# Editing a minibinder against an antibiotic biosynthesis monooxygenase

The target is an antibiotic biosynthesis monooxygenase from a Planctomycetota bacterium.

Target sequence: MRIIIAEMKAAPGKRAQLIDLLNGMLEPSRMEPGCISYRYFFSSEDPDLVHFYEQWQNQAAIDEHFASDHFRDLGVRIPDLIISGPDIRIYDAAPVEPAIS

Starting binder sequence: SALRRLINELKDELEDSEEGREIYNLMTEMVDLLNNNDDPEELEKIITSKSDELLKKSKKFAKKYKASDSFMVFIKFFVAKILGKVEEKLAQ

Every structure and outcome here comes from a computed prediction of the interface, and none is confirmed by experiment.

## Round 1: Lys59→Arg

Q: What does Lys59→Arg, in the binder's helix 3, do to the starting design?

A: The variant ranks about the same, so the starting design remains the running best. Neither side chain makes steady contact with the target, and both are positive, which probably explains the indifference. Binder Ser70 loses its hydrogen bond to the backbone of target Pro86 at no evident cost.

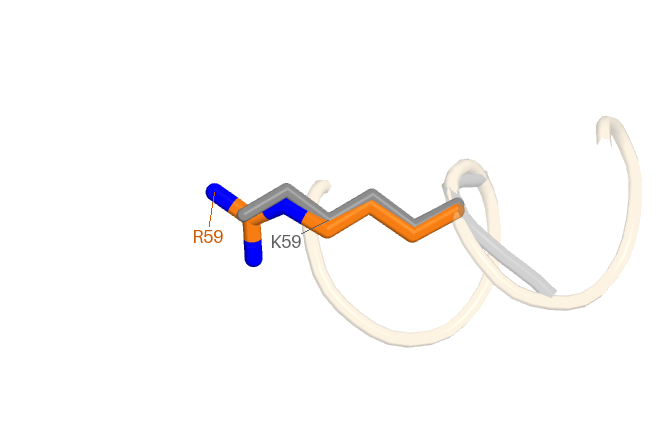
Lys59→Arg, with the old side chain gray and the new one orange; target residues, blue in close-ups, are too distant to appear here. These views use one predicted model apiece and draw its polar contacts as dashes; the discussion ignores those that don't recur across predictions.

## Round 2: Val73→Ile and Phe77→Ser

Q: How does the binder fare with Val73→Ile and Phe77→Ser, both in helix 4?

A: It ranks far worse, and the edits are dropped. In the running best, Val73 rests against target Phe66, Phe71 and Ile88, while Phe77 nestles among target Phe71, Leu74, Gly75, Ile78 and Pro86. The variant cannot be placed reliably on the target. A small polar serine would probably leave that hydrophobic patch unfilled, though the bulkier isoleucine may also contribute.

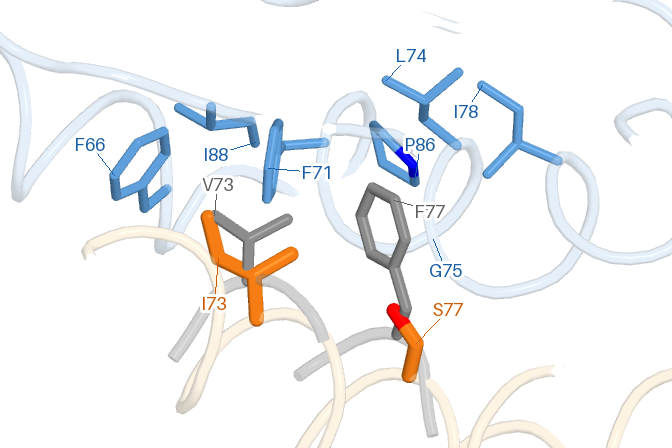
Val73→Ile and Phe77→Ser, with target residues including Phe66, Phe71, Leu74, Ile78 and Ile88.

## Round 3: Ala2→Gly

Q: What follows from Ala2→Gly, at the start of the binder's helix 1?

A: Predicted binding is essentially unchanged, and the running best stays. Alanine touches target Pro79, whereas glycine makes a backbone hydrogen bond to target Asp80. Binder Lys81 picks up contact with Pro79, so the changes may simply balance.

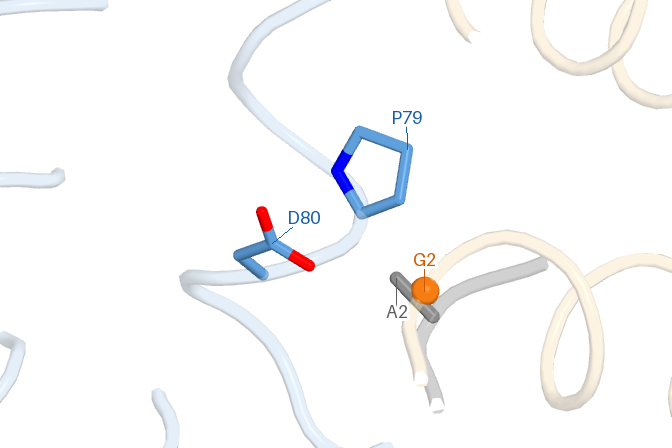
Ala2→Gly beside target Pro79 and Asp80.

## Round 4: Arg5→Ile and Glu9→Tyr

Q: What happens when helix 1 takes Arg5→Ile and Glu9→Tyr?

A: The result is a large predicted loss, and neither edit is kept. Arg5 lies against target Ile82 and hydrogen-bonds to the backbone of target Gly85. Isoleucine, shorter and without a side-chain donor, finds no lasting contact. Tyr9 settles against Gly85, which Glu9 only grazes. Losing arginine's reach is a plausible cause, but the pairing leaves this uncertain.

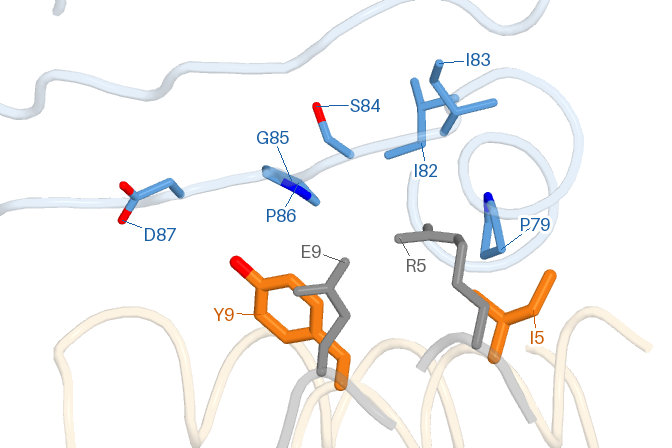
Arg5→Ile and Glu9→Tyr, with target Pro79 and the stretch from Ile82 to Asp87.

## Round 5: Ile7→Thr and Lys76→Leu

Q: How do Ile7→Thr in helix 1 and Lys76→Leu in helix 4 affect the ranking?

A: The variant ranks better and becomes the running best, carrying both edits forward. Binder position 7 has no steady target contact before or after. Lys76 touches target Phe66, and leucine reaches target Phe71 as well, while binder Ala80 loses contact with target Arg72. A nonpolar side chain against these aromatic rings is the likelier source of the gain, although neither edit is tested alone.

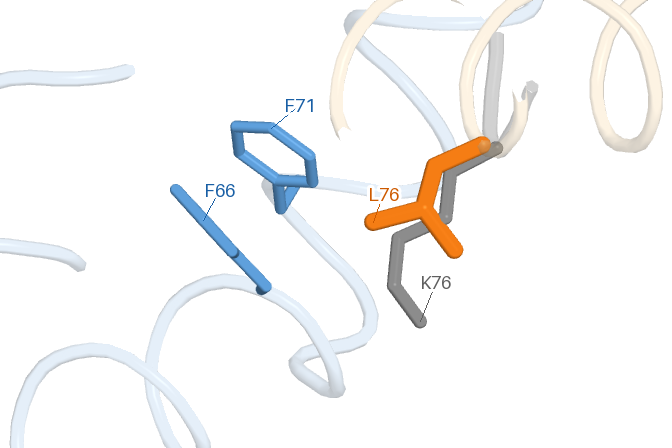
Lys76→Leu beside target Phe66 and Phe71.

## Round 6: Asp69→Val and Ala80→Trp

Q: What comes of Asp69→Val, in the loop before helix 4, together with Ala80→Trp within that helix?

A: Predicted binding is weaker, so both are discarded. Asp69 lies along target Ile88, Arg89 and Ile90 and hydrogen-bonds to the Ile90 backbone. Valine keeps only the nonpolar contacts with the isoleucines. Trp80 extends alanine's contact with target Gly75 to Phe71 and Arg72, but binder Val73 loses target Phe66 and Phe71, and binder Leu76 loses Phe66. Either the missing bond or crowding by tryptophan could be responsible.

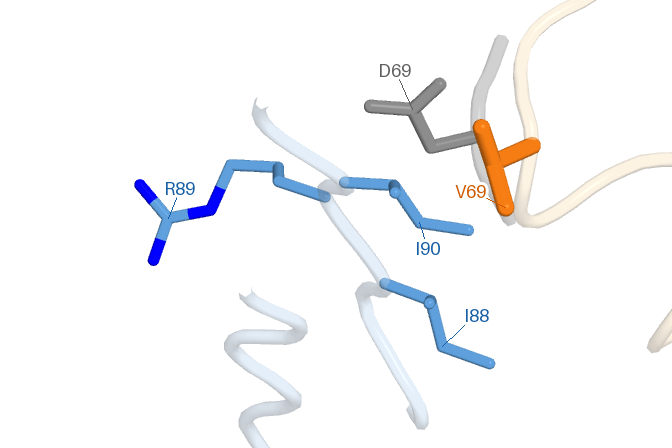
Asp69→Val beside target Ile88, Arg89 and Ile90.

## Round 7: Asp69→Arg

Q: What does the loop edit Asp69→Arg do by itself?

A: It makes a far poorer predicted binder, and Asp69 stays. Arginine still touches target Ile90, but gives up the backbone hydrogen bond and the contacts with target Ile88 and Arg89. This single edit shows that the position matters. The likely reason is that a short carboxylate can accept a hydrogen bond from the target strand, which arginine's long, positive side chain cannot.

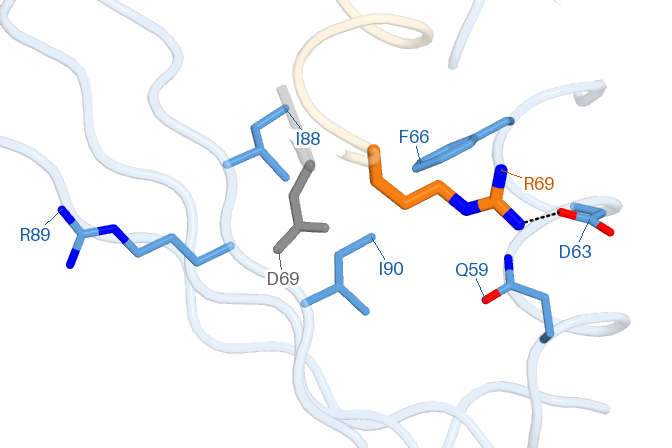
Asp69→Arg, with target Gln59, Asp63, Phe66, Ile88, Arg89 and Ile90.

## Round 8: Ala80→Gly and Glu87→Gln

Q: Where do Ala80→Gly and Glu87→Gln, both in helix 4, leave the design?

A: It comes out behind in the prediction and is set aside. Ala80 sits against target Gly75, whereas glycine only brushes Gly75 and Val76, and binder Lys81 stops leaning on target Val76. Binder position 87 has no steady contact in either form. Removing alanine's methyl group may loosen the fit or the helix, though an effect of Gln87 cannot be excluded.

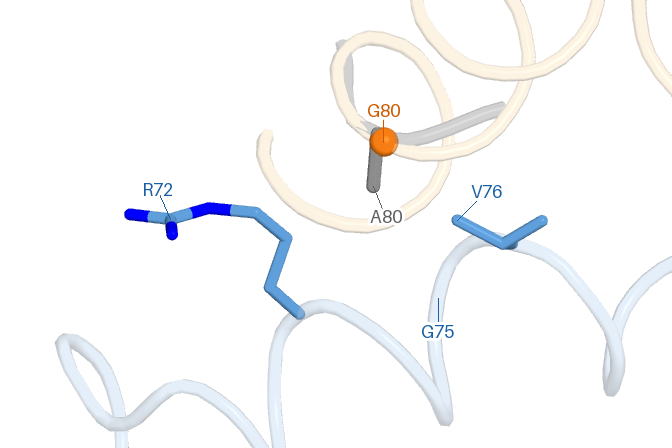
Ala80→Gly near target Arg72, Gly75 and Val76.

## Round 9: Ala2→Lys and Phe77→Thr

Q: What is the effect of Ala2→Lys in helix 1 with Phe77→Thr in helix 4?

A: Predicted binding is far weaker, and the running best stands. The binder adopts a different pose. Lys2 lacks alanine's contact with target Pro79, and Thr77 merely skims target Phe66, away from the patch that phenylalanine fills. As in round 2, a small polar residue at position 77 seems unable to anchor the helix, although it again comes with another edit.

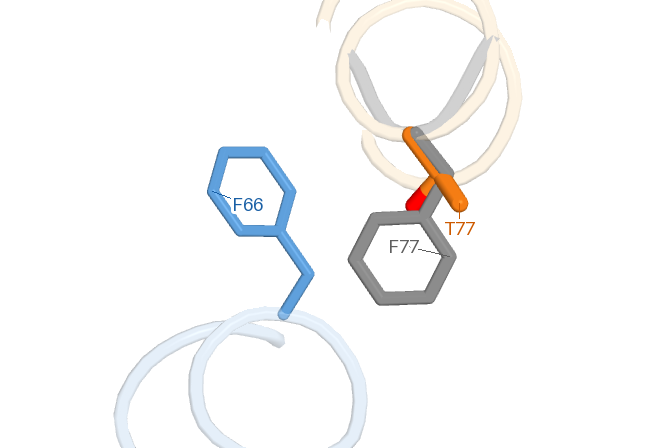
Phe77→Thr near target Phe66, with the old binder laid onto the new pose.

## Round 10: Asp69→Ser and Phe77→Leu

Q: How does the design respond to Asp69→Ser in the loop and Phe77→Leu in helix 4?

A: It ranks far worse, so neither edit survives. Ser69 stays against target Ile88, Arg89 and Ile90 but lacks the backbone hydrogen bond. Leu77 retains target Phe71 and Pro86 while losing Leu74, Gly75 and Ile78, and binder Val73 also parts from Phe71. Hydrophobicity alone may not replace the broad aromatic ring, but the change at position 69 could explain much of the loss.

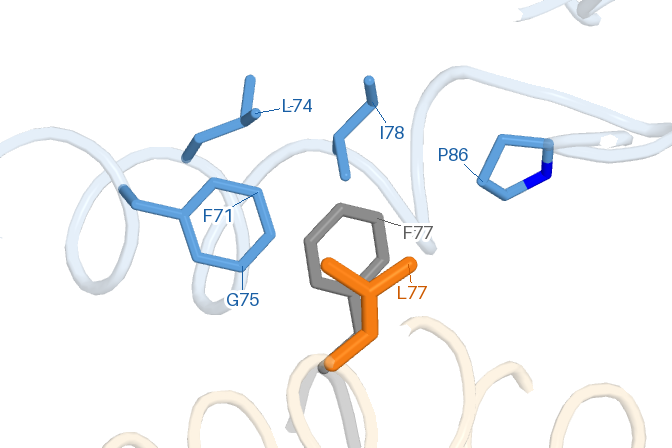
Phe77→Leu, with target Phe71, Leu74, Gly75, Ile78 and Pro86.

## Round 11: Ala2→Gly and Lys81→His

Q: What happens when Ala2→Gly in helix 1 is paired with Lys81→His in helix 4?

A: The pair brings a predicted gain, and both edits join the running best. Gly2 again trades contact with target Pro79 for a backbone hydrogen bond to target Asp80. Lys81 touches target Val76, bonds to its backbone and forms a salt bridge with Asp80. Histidine keeps the backbone bond, fits against Pro79 and Asp80, and hydrogen-bonds to Asp80, while binder Lys85 takes over the salt bridge.

Since Ala2→Gly alone makes little difference in round 3, the compact, polar histidine ring is the likelier contributor, though the edits may cooperate.

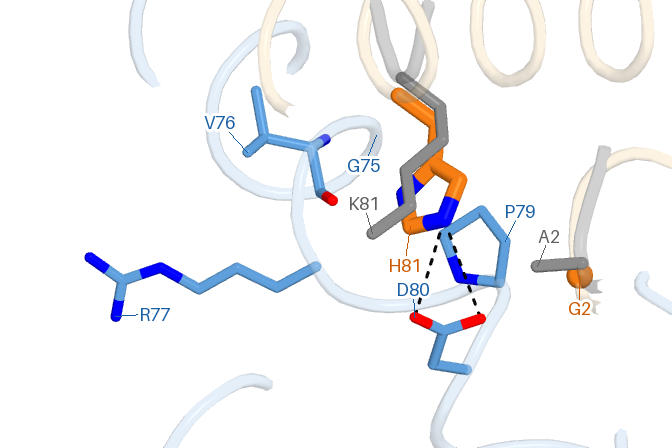
Lys81→His and Ala2→Gly, with target Gly75, Val76, Arg77, Pro79 and Asp80.

## Round 12: Phe74→Lys

Q: What does Phe74→Lys do in helix 4?

A: Predicted binding is stronger, and this variant becomes the running best. Phenylalanine lies against target Gly85 and Pro86. Lysine keeps the Pro86 contact and adds a salt bridge to target Asp87, so a hydrocarbon stem with a positive tip appears to suit this spot. Binder Arg5 and Glu9 also gain hydrogen bonds to the backbones of target Pro79 and Gly85, respectively, although Glu9 now sits near the like charge of Asp87.

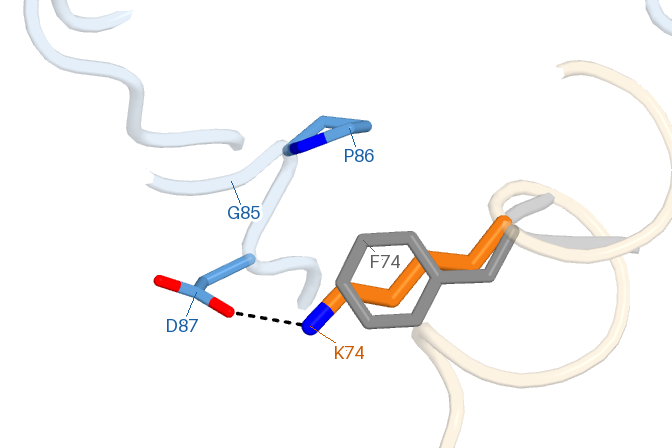
Phe74→Lys beside target Gly85, Pro86 and Asp87.

## Round 13: Arg5→Asn and His81→Met

Q: How do Arg5→Asn in helix 1 and His81→Met in helix 4 fare together?

A: The variant comes out far behind in the prediction and is dropped. In the running best, Arg5 bonds to the backbones of target Pro79, Ile82 and Gly85 and lies against Ile82 and Ile83, while His81 bonds to target Val76 and Asp80. No dependable pose emerges for the variant. Asparagine is probably too short to replace arginine, and methionine lacks histidine's polar ring, but their effects cannot be separated.

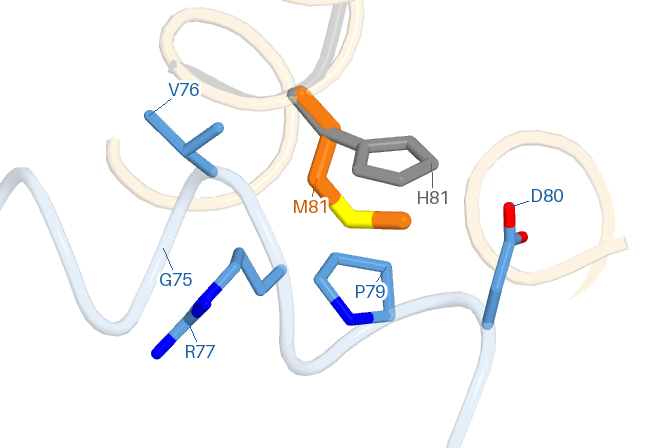
His81→Met, with the variant laid onto the earlier design's pose near target Val76, Pro79 and Asp80.

## Round 14: Glu9→Lys and Phe77→His

Q: What results from Glu9→Lys in helix 1 and Phe77→His in helix 4?

A: This is a poorer predicted binder, and neither edit is kept. Lys9 removes the like-charge pairing with target Asp87 but loses the bond to target Gly85. His77 touches the same residues as phenylalanine. Binder Lys74 gains a bond to the backbone of target Pro86, and binder Leu76 gains contact with target Phe71. The contacts alone do not settle the cause, which may be the lost bond or a polar ring in hydrophobic surroundings.

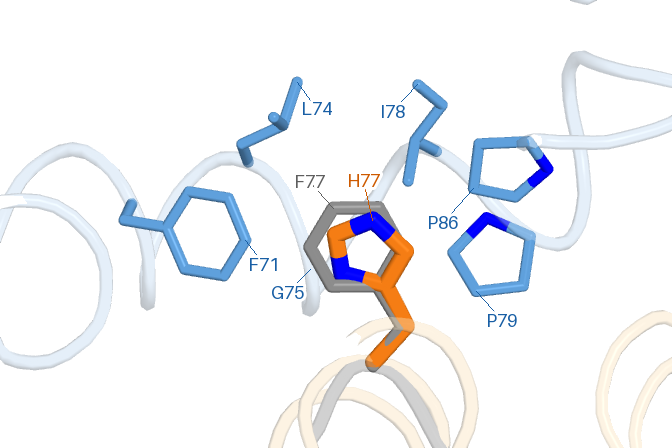
Phe77→His among target Phe71, Leu74, Gly75, Ile78, Pro79 and Pro86.

## Round 15: Arg5→Ile and Phe77→Lys

Q: Where does the design rank with Arg5→Ile in helix 1 and Phe77→Lys in helix 4?

A: It ranks far worse, leaving the running best in place. The complex is too uncertain for new contacts to be read. Isoleucine cannot supply arginine's hydrogen bonds to the target backbone, and lysine would bring a charge among target Phe71, Leu74 and Ile78. Either could plausibly disrupt the interface.

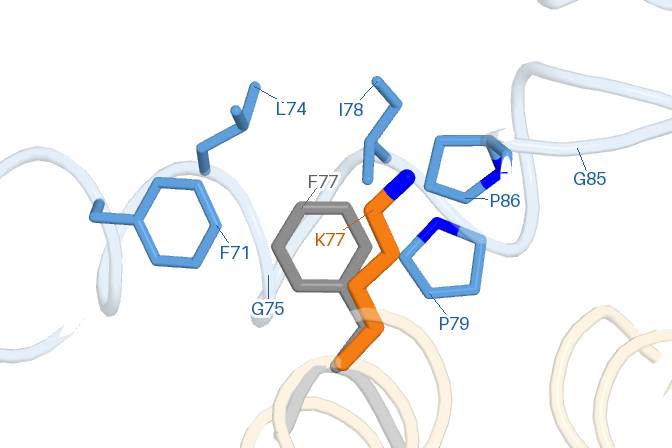
Phe77→Lys, with the variant laid onto the earlier design's pose near target Phe71, Leu74, Ile78 and Pro86.

## Round 16: Lys85→Arg

Q: What is the effect of Lys85→Arg in helix 4?

A: The two designs come out about level in the prediction, and Lys85 stays. Lysine forms a salt bridge with target Asp80, whereas arginine holds no steady contact. That bridge therefore seems to contribute little.

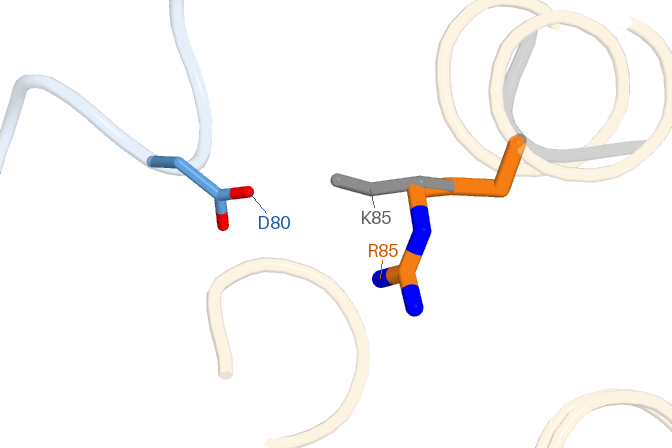
Lys85→Arg near target Asp80.

## Round 17: Asp69→Leu and Ser70→Tyr

Q: What do Asp69→Leu and Ser70→Tyr do where the binder's loop enters helix 4?

A: They bring a large predicted loss and are discarded. Leu69 touches target Phe66, Ile88 and Ile90 without aspartate's bond to the Ile90 backbone. Ser70 bonds to the Ile88 backbone, whereas tyrosine only grazes target Pro86 and Ile88. Binder Lys74 loses its salt bridge to target Asp87, and binder Glu9 loses both its bond to target Gly85 and its closeness to Asp87. Despite its isoleucines, this target strand appears to favor short polar partners for its backbone.

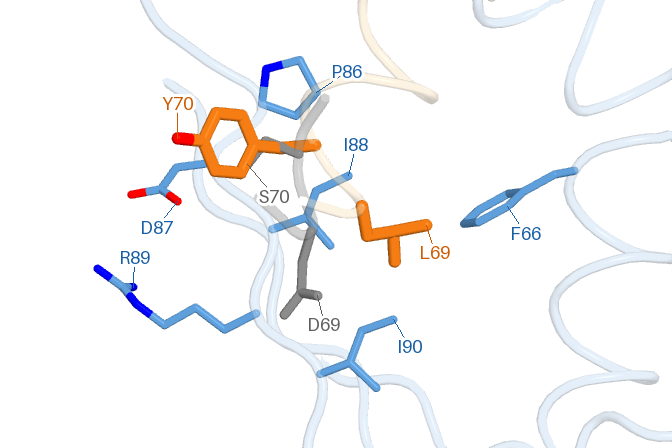
Asp69→Leu and Ser70→Tyr, with target Phe66 and the stretch from Pro86 to Ile90.

## Round 18: Glu9→Met and Ala80→Arg

Q: How does the binder fare with Glu9→Met in helix 1 and Ala80→Arg in helix 4?

A: Predicted binding is weaker, so the running best is unchanged. Met9 touches target Gly85 without glutamate's hydrogen bond. Arg80 keeps alanine's contacts with target Gly75 and Val76 but also presses against target Arg72, bringing positive charges together. Binder Asp69 loses contact with target Ile88, while binder Lys74 gains a bond to the backbone of target Pro86. Repulsion and the lost Gly85 bond are both plausible causes.

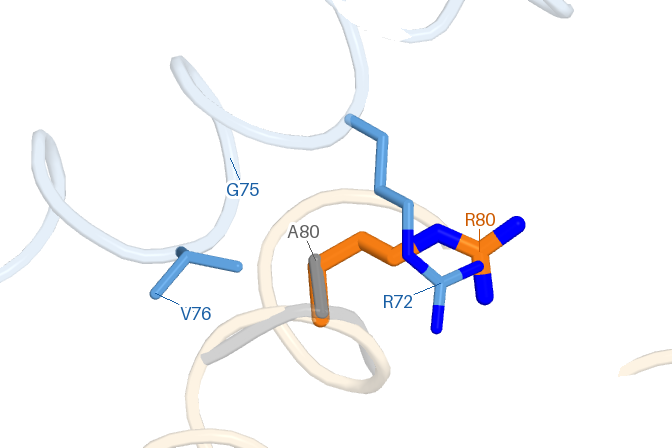
Ala80→Arg beside target Arg72, Gly75 and Val76.

## The overall best design

The best design is that of round 12, carrying Ala2→Gly, Ile7→Thr, Phe74→Lys, Lys76→Leu and Lys81→His. It ranks far better than the starting design, and its interface is predicted with confidence.

Final binder sequence: SGLRRLTNELKDELEDSEEGREIYNLMTEMVDLLNNNDDPEELEKIITSKSDELLKKSKKFAKKYKASDSFMVKILFFVAHILGKVEEKLAQ

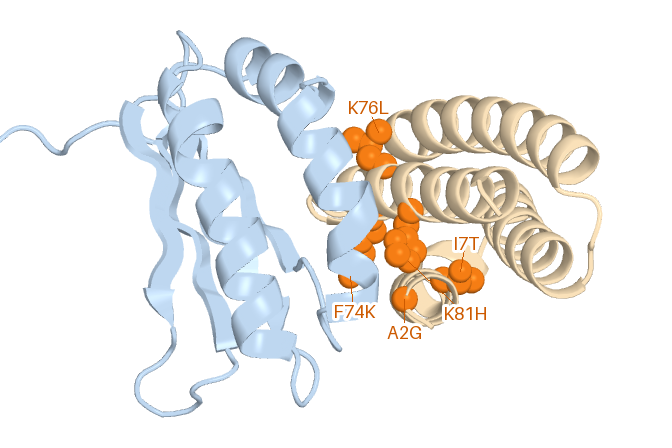
The whole final complex, with the target pale blue, the binder pale orange and side chains that differ from the start as orange spheres.

## What this target wants from a binder

The predictions favor a hydrophobic center on helix 4, with binder Phe77 among target Phe71, Leu74, Gly75, Ile78 and Pro86, and binder Val73 alongside. Every variant replacing Phe77 ranks worse, though each carries a second edit. Alanine appears to suit binder position 80, where pairs containing glycine, tryptophan or arginine all fall behind. Leu76 arrives with a predicted gain but is not among the final design's steady contacts, so its role is less certain.

Around that center, the predictions favor side chains that hydrogen-bond to the target backbone: binder Asp69 and Ser70 along the strand bearing Ile88 and Ile90, and binder Arg5 and Glu9 near Gly85. The evidence is most direct for Asp69. The target's acidic residues offer further footholds, with binder Lys74 favored beside Asp87 and binder His81, accompanied by Gly2, beside Asp80.

On this evidence, the changes to avoid are small, polar or charged residues at binder position 77, bulk or positive charge facing target Arg72, and hydrophobic replacements that sacrifice hydrogen bonds to the target backbone.